# A helical minibinder against a Halomonas glycosyltransferase

The starting design is a 64-residue minibinder that lays its second helix across a glycosyltransferase from Halomonas, with its first helix alongside. All structures and binding outcomes here come from computation, not experiment.

Target sequence: MIQLFAKAPLPGQAKTRLIPALGAAGAASLHRRLVWRALATTSEASRRLGLGPVRLWTALDHHHPFFAECRRAFDIELAPQPEGDLGRRMAAAFAEPACPAPRLLLGSDCPAVTPELVMRCWTALAERDAVFLPAEDGGYGLIGLWRRDAALFADMPWGGDAVMVATRQALTGLGWRWSEPATVWDLDRPAELPRLEALWAREGSAHRPLKMGEARPEALDYS

Starting binder: GSSDDDAEEEERLRRMIREAGEEVDRLYRSAKSPEEARLARELFRQYVRLFLRLEEVIERKARR

Predicted starting complex, target first:
Amino acid sequence: MIQLFAKAPLPGQAKTRLIPALGAAGAASLHRRLVWRALATTSEASRRLGLGPVRLWTALDHHHPFFAECRRAFDIELAPQPEGDLGRRMAAAFAEPACPAPRLLLGSDCPAVTPELVMRCWTALAERDAVFLPAEDGGYGLIGLWRRDAALFADMPWGGDAVMVATRQALTGLGWRWSEPATVWDLDRPAELPRLEALWAREGSAHRPLKMGEARPEALDYS
Amino acid sequence: GSSDDDAEEEERLRRMIREAGEEVDRLYRSAKSPEEARLARELFRQYVRLFLRLEEVIERKARR
Repeated sequence: MIQLFAKAPLPGQAKTRLIPALGAAGAASLHRRLVWRALATTSEASRRLGLGPVRLWTALDHHHPFFAECRRAFDIELAPQPEGDLGRRMAAAFAEPACPAPRLLLGSDCPAVTPELVMRCWTALAERDAVFLPAEDGGYGLIGLWRRDAALFADMPWGGDAVMVATRQALTGLGWRWSEPATVWDLDRPAELPRLEALWAREGSAHRPLKMGEARPEALDYS
Repeated sequence: GSSDDDAEEEERLRRMIREAGEEVDRLYRSAKSPEEARLARELFRQYVRLFLRLEEVIERKARR
């Protein structure tokens, strides 16, 4: 099973570190686009791998109309993320007996992740206990598990730059073998916006630079 | 072969991949011994080999 975490695209509550550059509405709009992109990526990978629907774990507002739009557009299952820190929420995504089969879990913040990279991560589990896509900021954008252990989620320095280092230490202490097929980057701060624009340009999209509070024509009836 | 032969091979491989994945999942859920768990892992390796074969067929079709 391939799984995705995403917040509802609520102004002021999603992509808040982008608010200085884009405004609250602009940051929420970008977040909506990134979640849609992540669903397209994971759904294509799931289809090619012969897997079932992607599970989308929602945060902030499980009943937000955006998630209903996602379910209409993609073959997905919706579930609310439980309360707690990131480790507790991820542990729930891997909990027994809900899915004893191998699973992947991604965030919605890594726009450079492709269907092919997701498939490489999935197939790595044939020979490895776990797979990760380390992020440049010291976290990871993808975790995949054949085996499970609470040590991967407990006492982790979430939100800091030492998450992947601590994860490697936990994996070593467990005697596990794992794979890191690529390093990825998160779109979290304004400094990453030029990287997103460069990525879109390579895909042949005629994107304009993102601007704070932009209400012009790609946004239609903006206020 | 023909474009029809490649399409039939792709469809057959997709069906085999789905069936193999379901068998792995069923066995993994029911495994009660180290031998059964090892069998589930071996079937997952077989599933991956089928998937890699499918990717070869897709690549061949894209070159035509």

On binder helix 2, Phe44, Tyr47, Val48 and Phe51 cover a largely nonpolar surface around target Leu49, Trp122 and Ala126, flanked by the binder's charged Arg41, Arg45 and Glu55. From helix 1, Tyr28 rests against target Pro100, Ala101 and Trp146.

## 1. Arg41Trp

Arg41Trp is a predicted regression from the starting design. The arginine hydrogen-bonds to the backbone of target Leu125, Ala126 and Arg128, where a helix ends. Tryptophan keeps the Leu125 bond and the packing against target Trp146 but loses the other bonds, and binder Arg45 loses its backbone bond too. A rigid ring probably fits this polar site poorly.

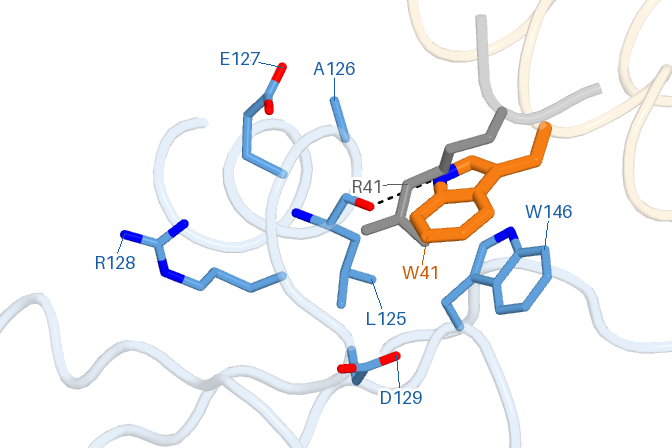
Arg41Trp near target Leu125, Ala126, Arg128 and Trp146, with the old side chain gray, the new one orange and target residues blue. Each close-up shows one of several predicted models, with close polar atoms joined by dashes; only those that persist from model to model count as bonds in the text.

## 2. Glu55Asp

The Glu55Asp variant is predicted to perform worse than the start. Glutamate on helix 2 forms a salt bridge with target Arg48, whereas aspartate makes no lasting contact. The charge is the same, so the shorter reach is the likely cause.

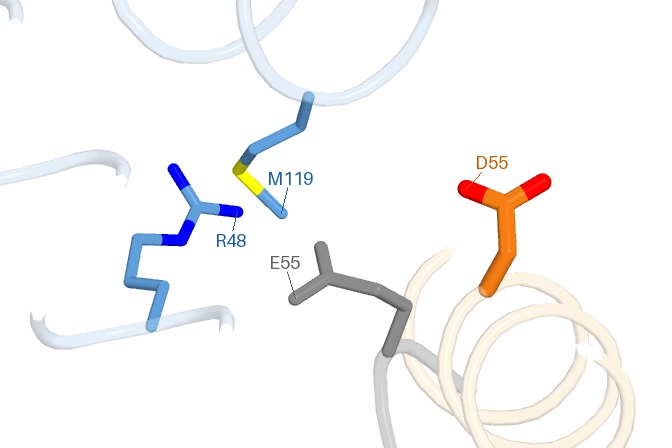
Glu55Asp with target Arg48 and Met119.

## 3. Arg41Ile/Tyr47Phe

Following Arg41Ile/Tyr47Phe, predicted binding is greatly reduced, and the binder cannot be placed reliably. Isoleucine lacks arginine's hydrogen-bonding group, and phenylalanine lacks the hydroxyl of Tyr47, a residue that bonds to target Trp122 and the Leu49 backbone. Either loss, or both, could be responsible.

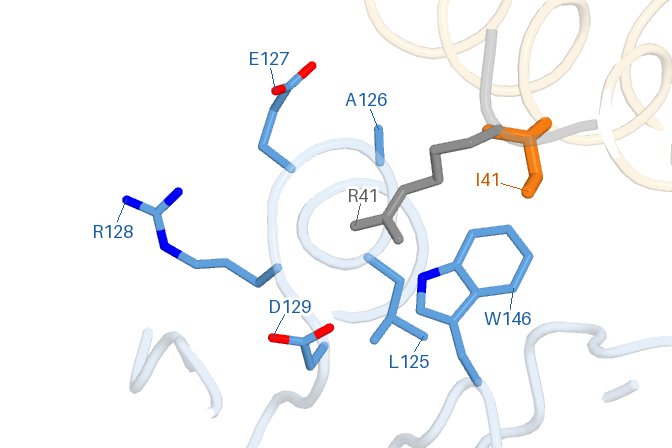
Arg41Ile with target Leu125, Ala126, Arg128 and Trp146.

## 4. Ala40Gln

Ala40Gln is modelled as neutral for binding. Alanine on helix 2 only grazes target Trp146. Glutamine also brushes the target loop from Cys99 to Ala101, but forms no firm contact.

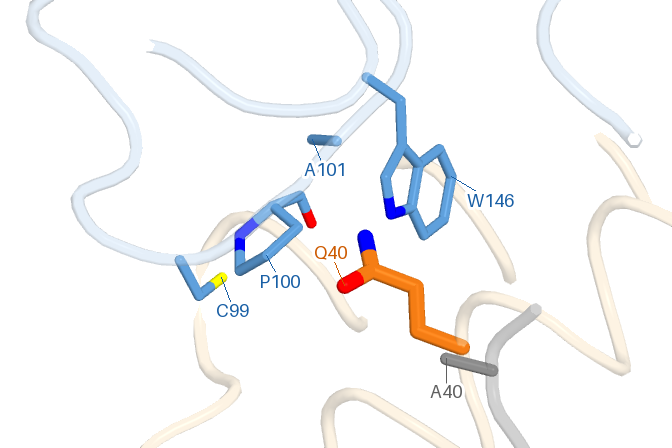
Ala40Gln with target Cys99, Pro100, Ala101 and Trp146.

## 5. Arg45Leu

For Arg45Leu, the predicted outcome is a loss of affinity. Leucine still lies against target Ala126, but gives up the hydrogen bond to its backbone and the salt bridge with target Glu127. Binder Glu55 also loses its bridge, and new contacts from helix 1 apparently do not compensate.

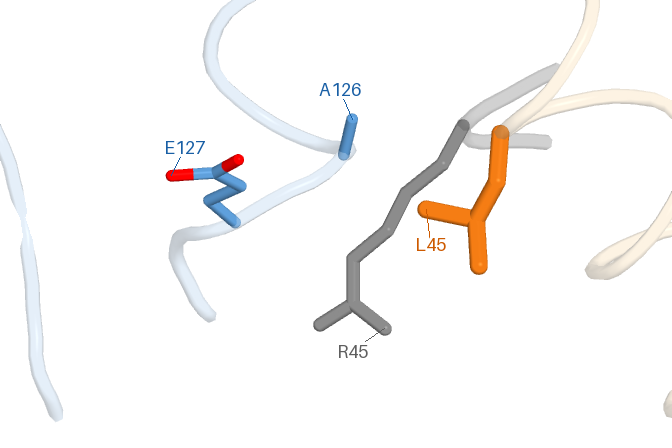
Arg45Leu with target Ala126 and Glu127.

## 6. Phe44Ile

Phe44Ile is a large predicted step back from the start. The phenylalanine nestles among target Pro102, Trp122, Leu125, Ala126 and Trp146. With isoleucine, no dependable binding arrangement emerges, suggesting that a shorter, branched side chain cannot fill this hydrophobic site.

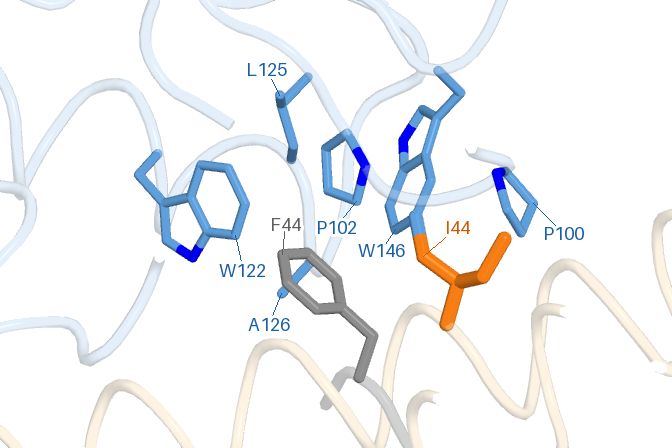
Phe44Ile with target Pro102, Trp122, Leu125, Ala126 and Trp146.

## 7. Ile17Leu/Arg45Trp

The Ile17Leu/Arg45Trp variant is expected to bind less well than the start. Leu17 on helix 1 sits more firmly against target Leu49, while Trp45 keeps contact with target Ala126 but loses arginine's hydrogen bond and salt bridge. The resemblance to Arg45Leu points to position 45, although neither change is tested alone.

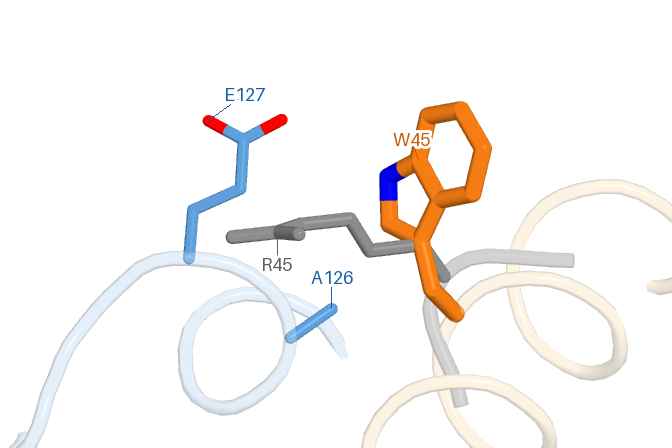
Arg45Trp with target Ala126 and Glu127.

## 8. Val48Ile

Following Val48Ile, computed binding is essentially unaltered. Both side chains lie against target Thr123 and Ala126, so the extra carbon seems to fit without finding a new partner.

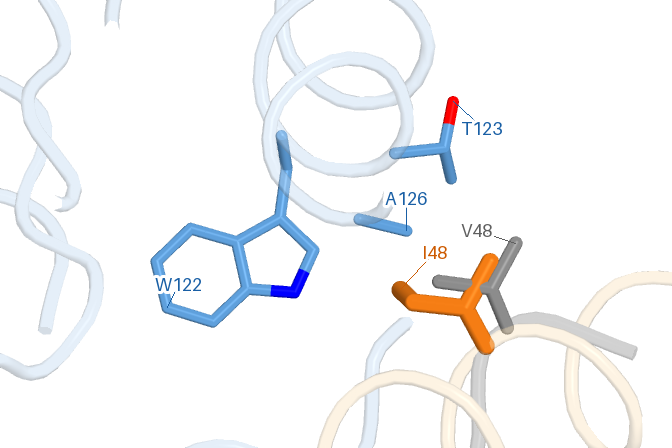
Val48Ile with target Trp122, Thr123 and Ala126.

## 9. Glu55Ala

Glu55Ala is predicted to hinder binding. The salt bridge with target Arg48 gives way to contact with target Leu49, the binder shifts, and its Tyr47 loses the hydrogen bond to target Trp122. Together with Glu55Asp, this suggests a need for both charge and length.

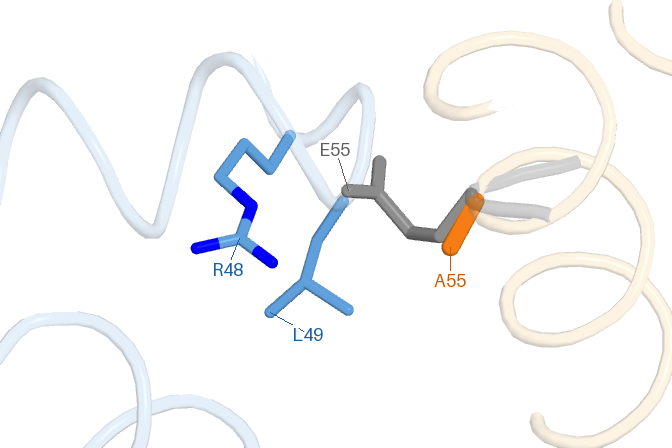
Glu55Ala with target Arg48 and Leu49, the old binder overlaid on the new pose.

## 10. Arg41Thr

For Arg41Thr, the prediction is little change in affinity. Threonine loses arginine's backbone bonds and only skims target Trp146, while binder Arg45 loses its salt bridge. However, the binder resettles, and its Glu22 gains packing and a backbone hydrogen bond with target Gly50. This may offset the losses, though the contacts do not fully explain why threonine fares better than tryptophan.

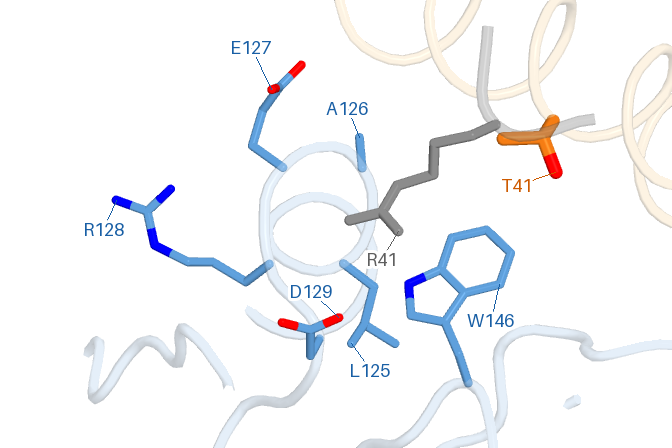
Arg41Thr with target Leu125, Ala126, Arg128 and Trp146.

## 11. Ala40Gln/Phe51Lys

Ala40Gln/Phe51Lys is a severe predicted regression, leaving the binder's placement uncertain. Since Ala40Gln alone is neutral, suspicion falls on Phe51Lys. The phenylalanine covers target Leu49, Met119 and Thr123, where burying a charge would probably be costly. The start remains the best design so far.

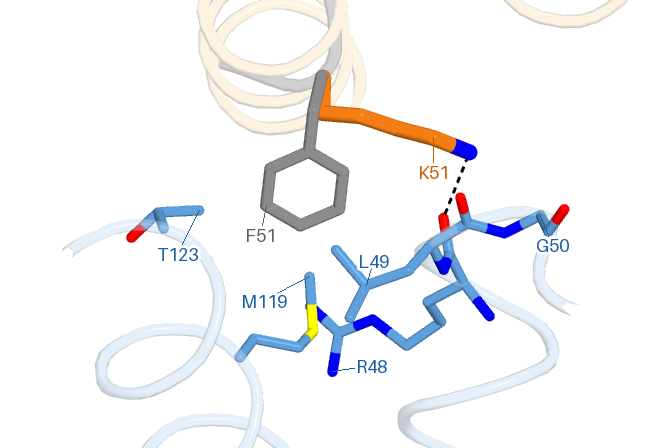
Phe51Lys with target Leu49, Met119 and Thr123.

## 12. Leu52Tyr

The Leu52Tyr variant is predicted to outperform the start. Leucine on helix 2 has no lasting target contact, but tyrosine both leans on target Thr123 and hydrogen-bonds to it. A ring bearing a hydroxyl plausibly suits threonine's mixed polar and nonpolar character. Binder Arg41 also trades some backbone bonds for a salt bridge with target Asp129. Tyr52 is carried forward.

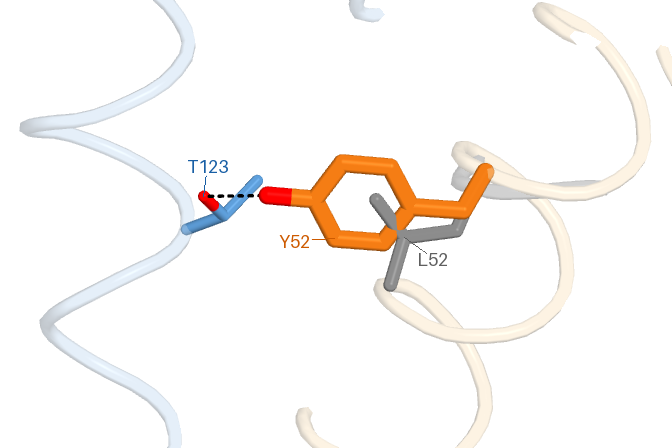
Leu52Tyr with target Thr123.

## 13. Asp25Arg

Following Asp25Arg, predicted binding falls far below the best design so far. Aspartate on helix 1 lightly touches target Ala101, whereas arginine lies against target Gly52. The binder shifts, and its Arg41 and Arg45 lose packing on target Ala126 and Glu127, respectively. That disturbance may contribute, but hardly explains so large a drop.

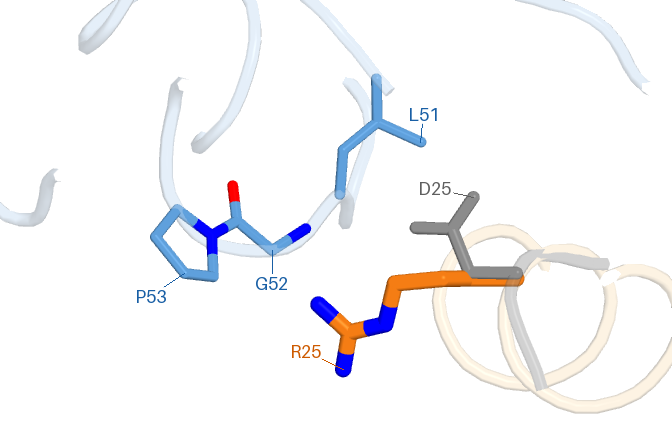
Asp25Arg with target Leu51, Gly52 and Pro53, the old binder overlaid on the new pose.

## 14. Phe44Tyr

Phe44Tyr is computed to be roughly neutral for binding. In a shifted pose, the ring keeps most of its neighbours, loses target Trp146 and gains a hydrogen bond to the backbone of target Trp122. Set beside Phe44Ile, this suggests that the aromatic ring is what matters. Phe44 stays.

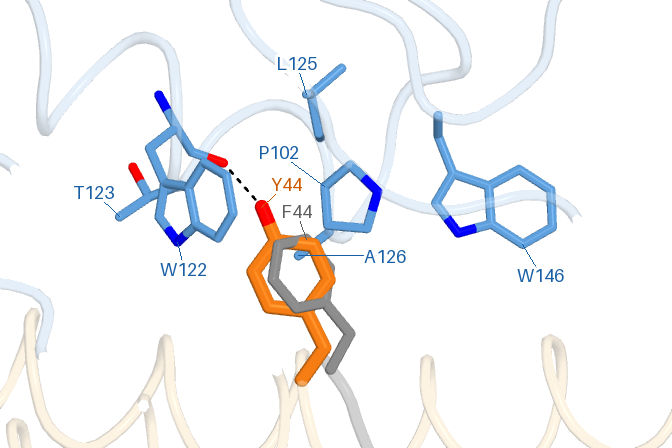
Phe44Tyr with target Pro102, Trp122, Leu125, Ala126 and Trp146.

## 15. Gly21Tyr

For Gly21Tyr, the predicted outcome is a gain of affinity. Glycine on helix 1 makes no stable contact, while tyrosine reaches target Leu51 and Trp122, probably extending the buried hydrophobic surface. Binder Tyr28 also gains packing with target Pro102 and a hydrogen bond to target Arg103. Tyr21 joins Tyr52 in the best design so far.

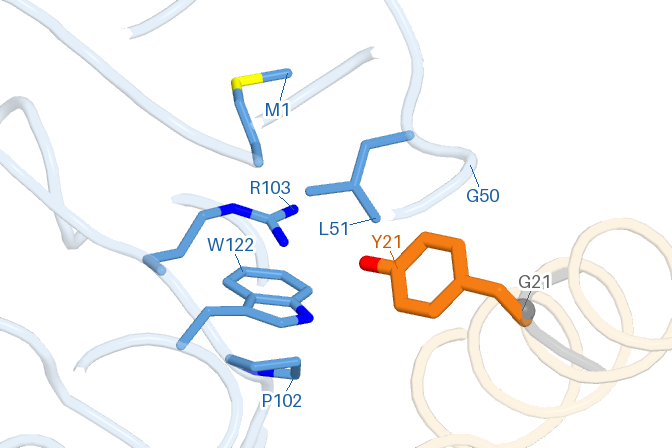
Gly21Tyr with target Leu51, Pro102, Arg103 and Trp122, the old binder overlaid on the new pose.

## 16. Ala62Asp

Ala62Asp brings no appreciable predicted change from the best design so far. Near the end of helix 2, neither side chain engages the target consistently, and alanine is retained.

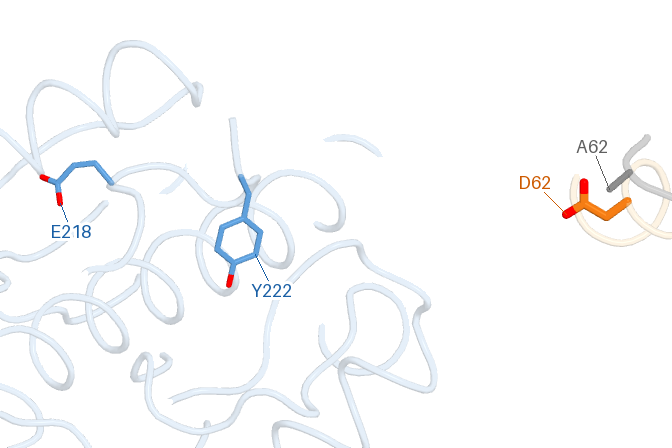
Ala62Asp with target Glu218 and Tyr222.

## 17. Ile17Val/Ala40Val

The Ile17Val/Ala40Val variant is predicted to perform better than the best design so far. Val17, like the isoleucine, makes only glancing contact around target Leu49. Val40 settles against target Trp146, which alanine and glutamine merely brush. That nonpolar contact is a plausible contributor, but the two changes cannot be separated here. Both are kept.

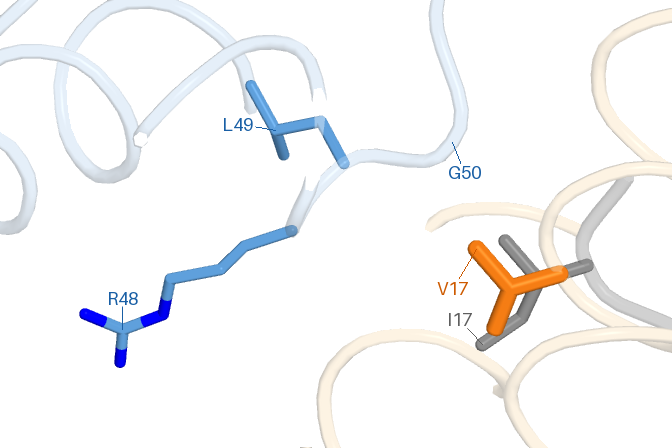
Ile17Val with target Arg48, Leu49 and Gly50.

## What this target wants from a binder

The best design overall carries Ile17Val/Gly21Tyr/Ala40Val/Leu52Tyr. Its interface is modelled with confidence, and it is predicted to bind far better than the start.

Final binder: GSSDDDAEEEERLRRMVREAYEEVDRLYRSAKSPEEARLVRELFRQYVRLFYRLEEVIERKARR

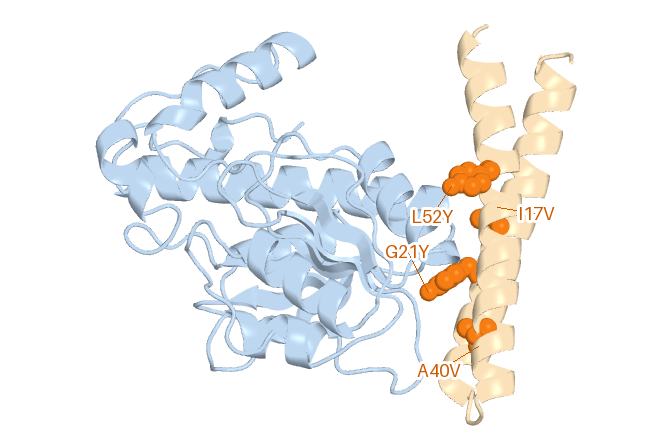
The final complex, with the target pale blue, the binder pale orange and side chains that differ from the start as orange spheres.

The predictions favor an aromatic core on binder helix 2: phenylalanine or tyrosine at 44, phenylalanine at 51, and valine or isoleucine between them at 48. Tyr47 hydrogen-bonds within this patch, though it is never changed alone. The gains come with uncharged side chains at underused positions around the core: Tyr52 against target Thr123, Tyr21 against target Leu51 and Trp122, and Val40, introduced together with Val17, against target Trp146.

At the edges, the predictions favor long charged side chains, with binder Arg45 facing target Glu127 and binder Glu55 facing target Arg48. Binder position 41 accepts arginine or threonine but fares worse with tryptophan. The changes to avoid, as modelled, are those that remove the core rings, put a charge on the nonpolar patch, shorten or neutralize the salt-bridging side chains at 45 and 55, or place arginine at 25.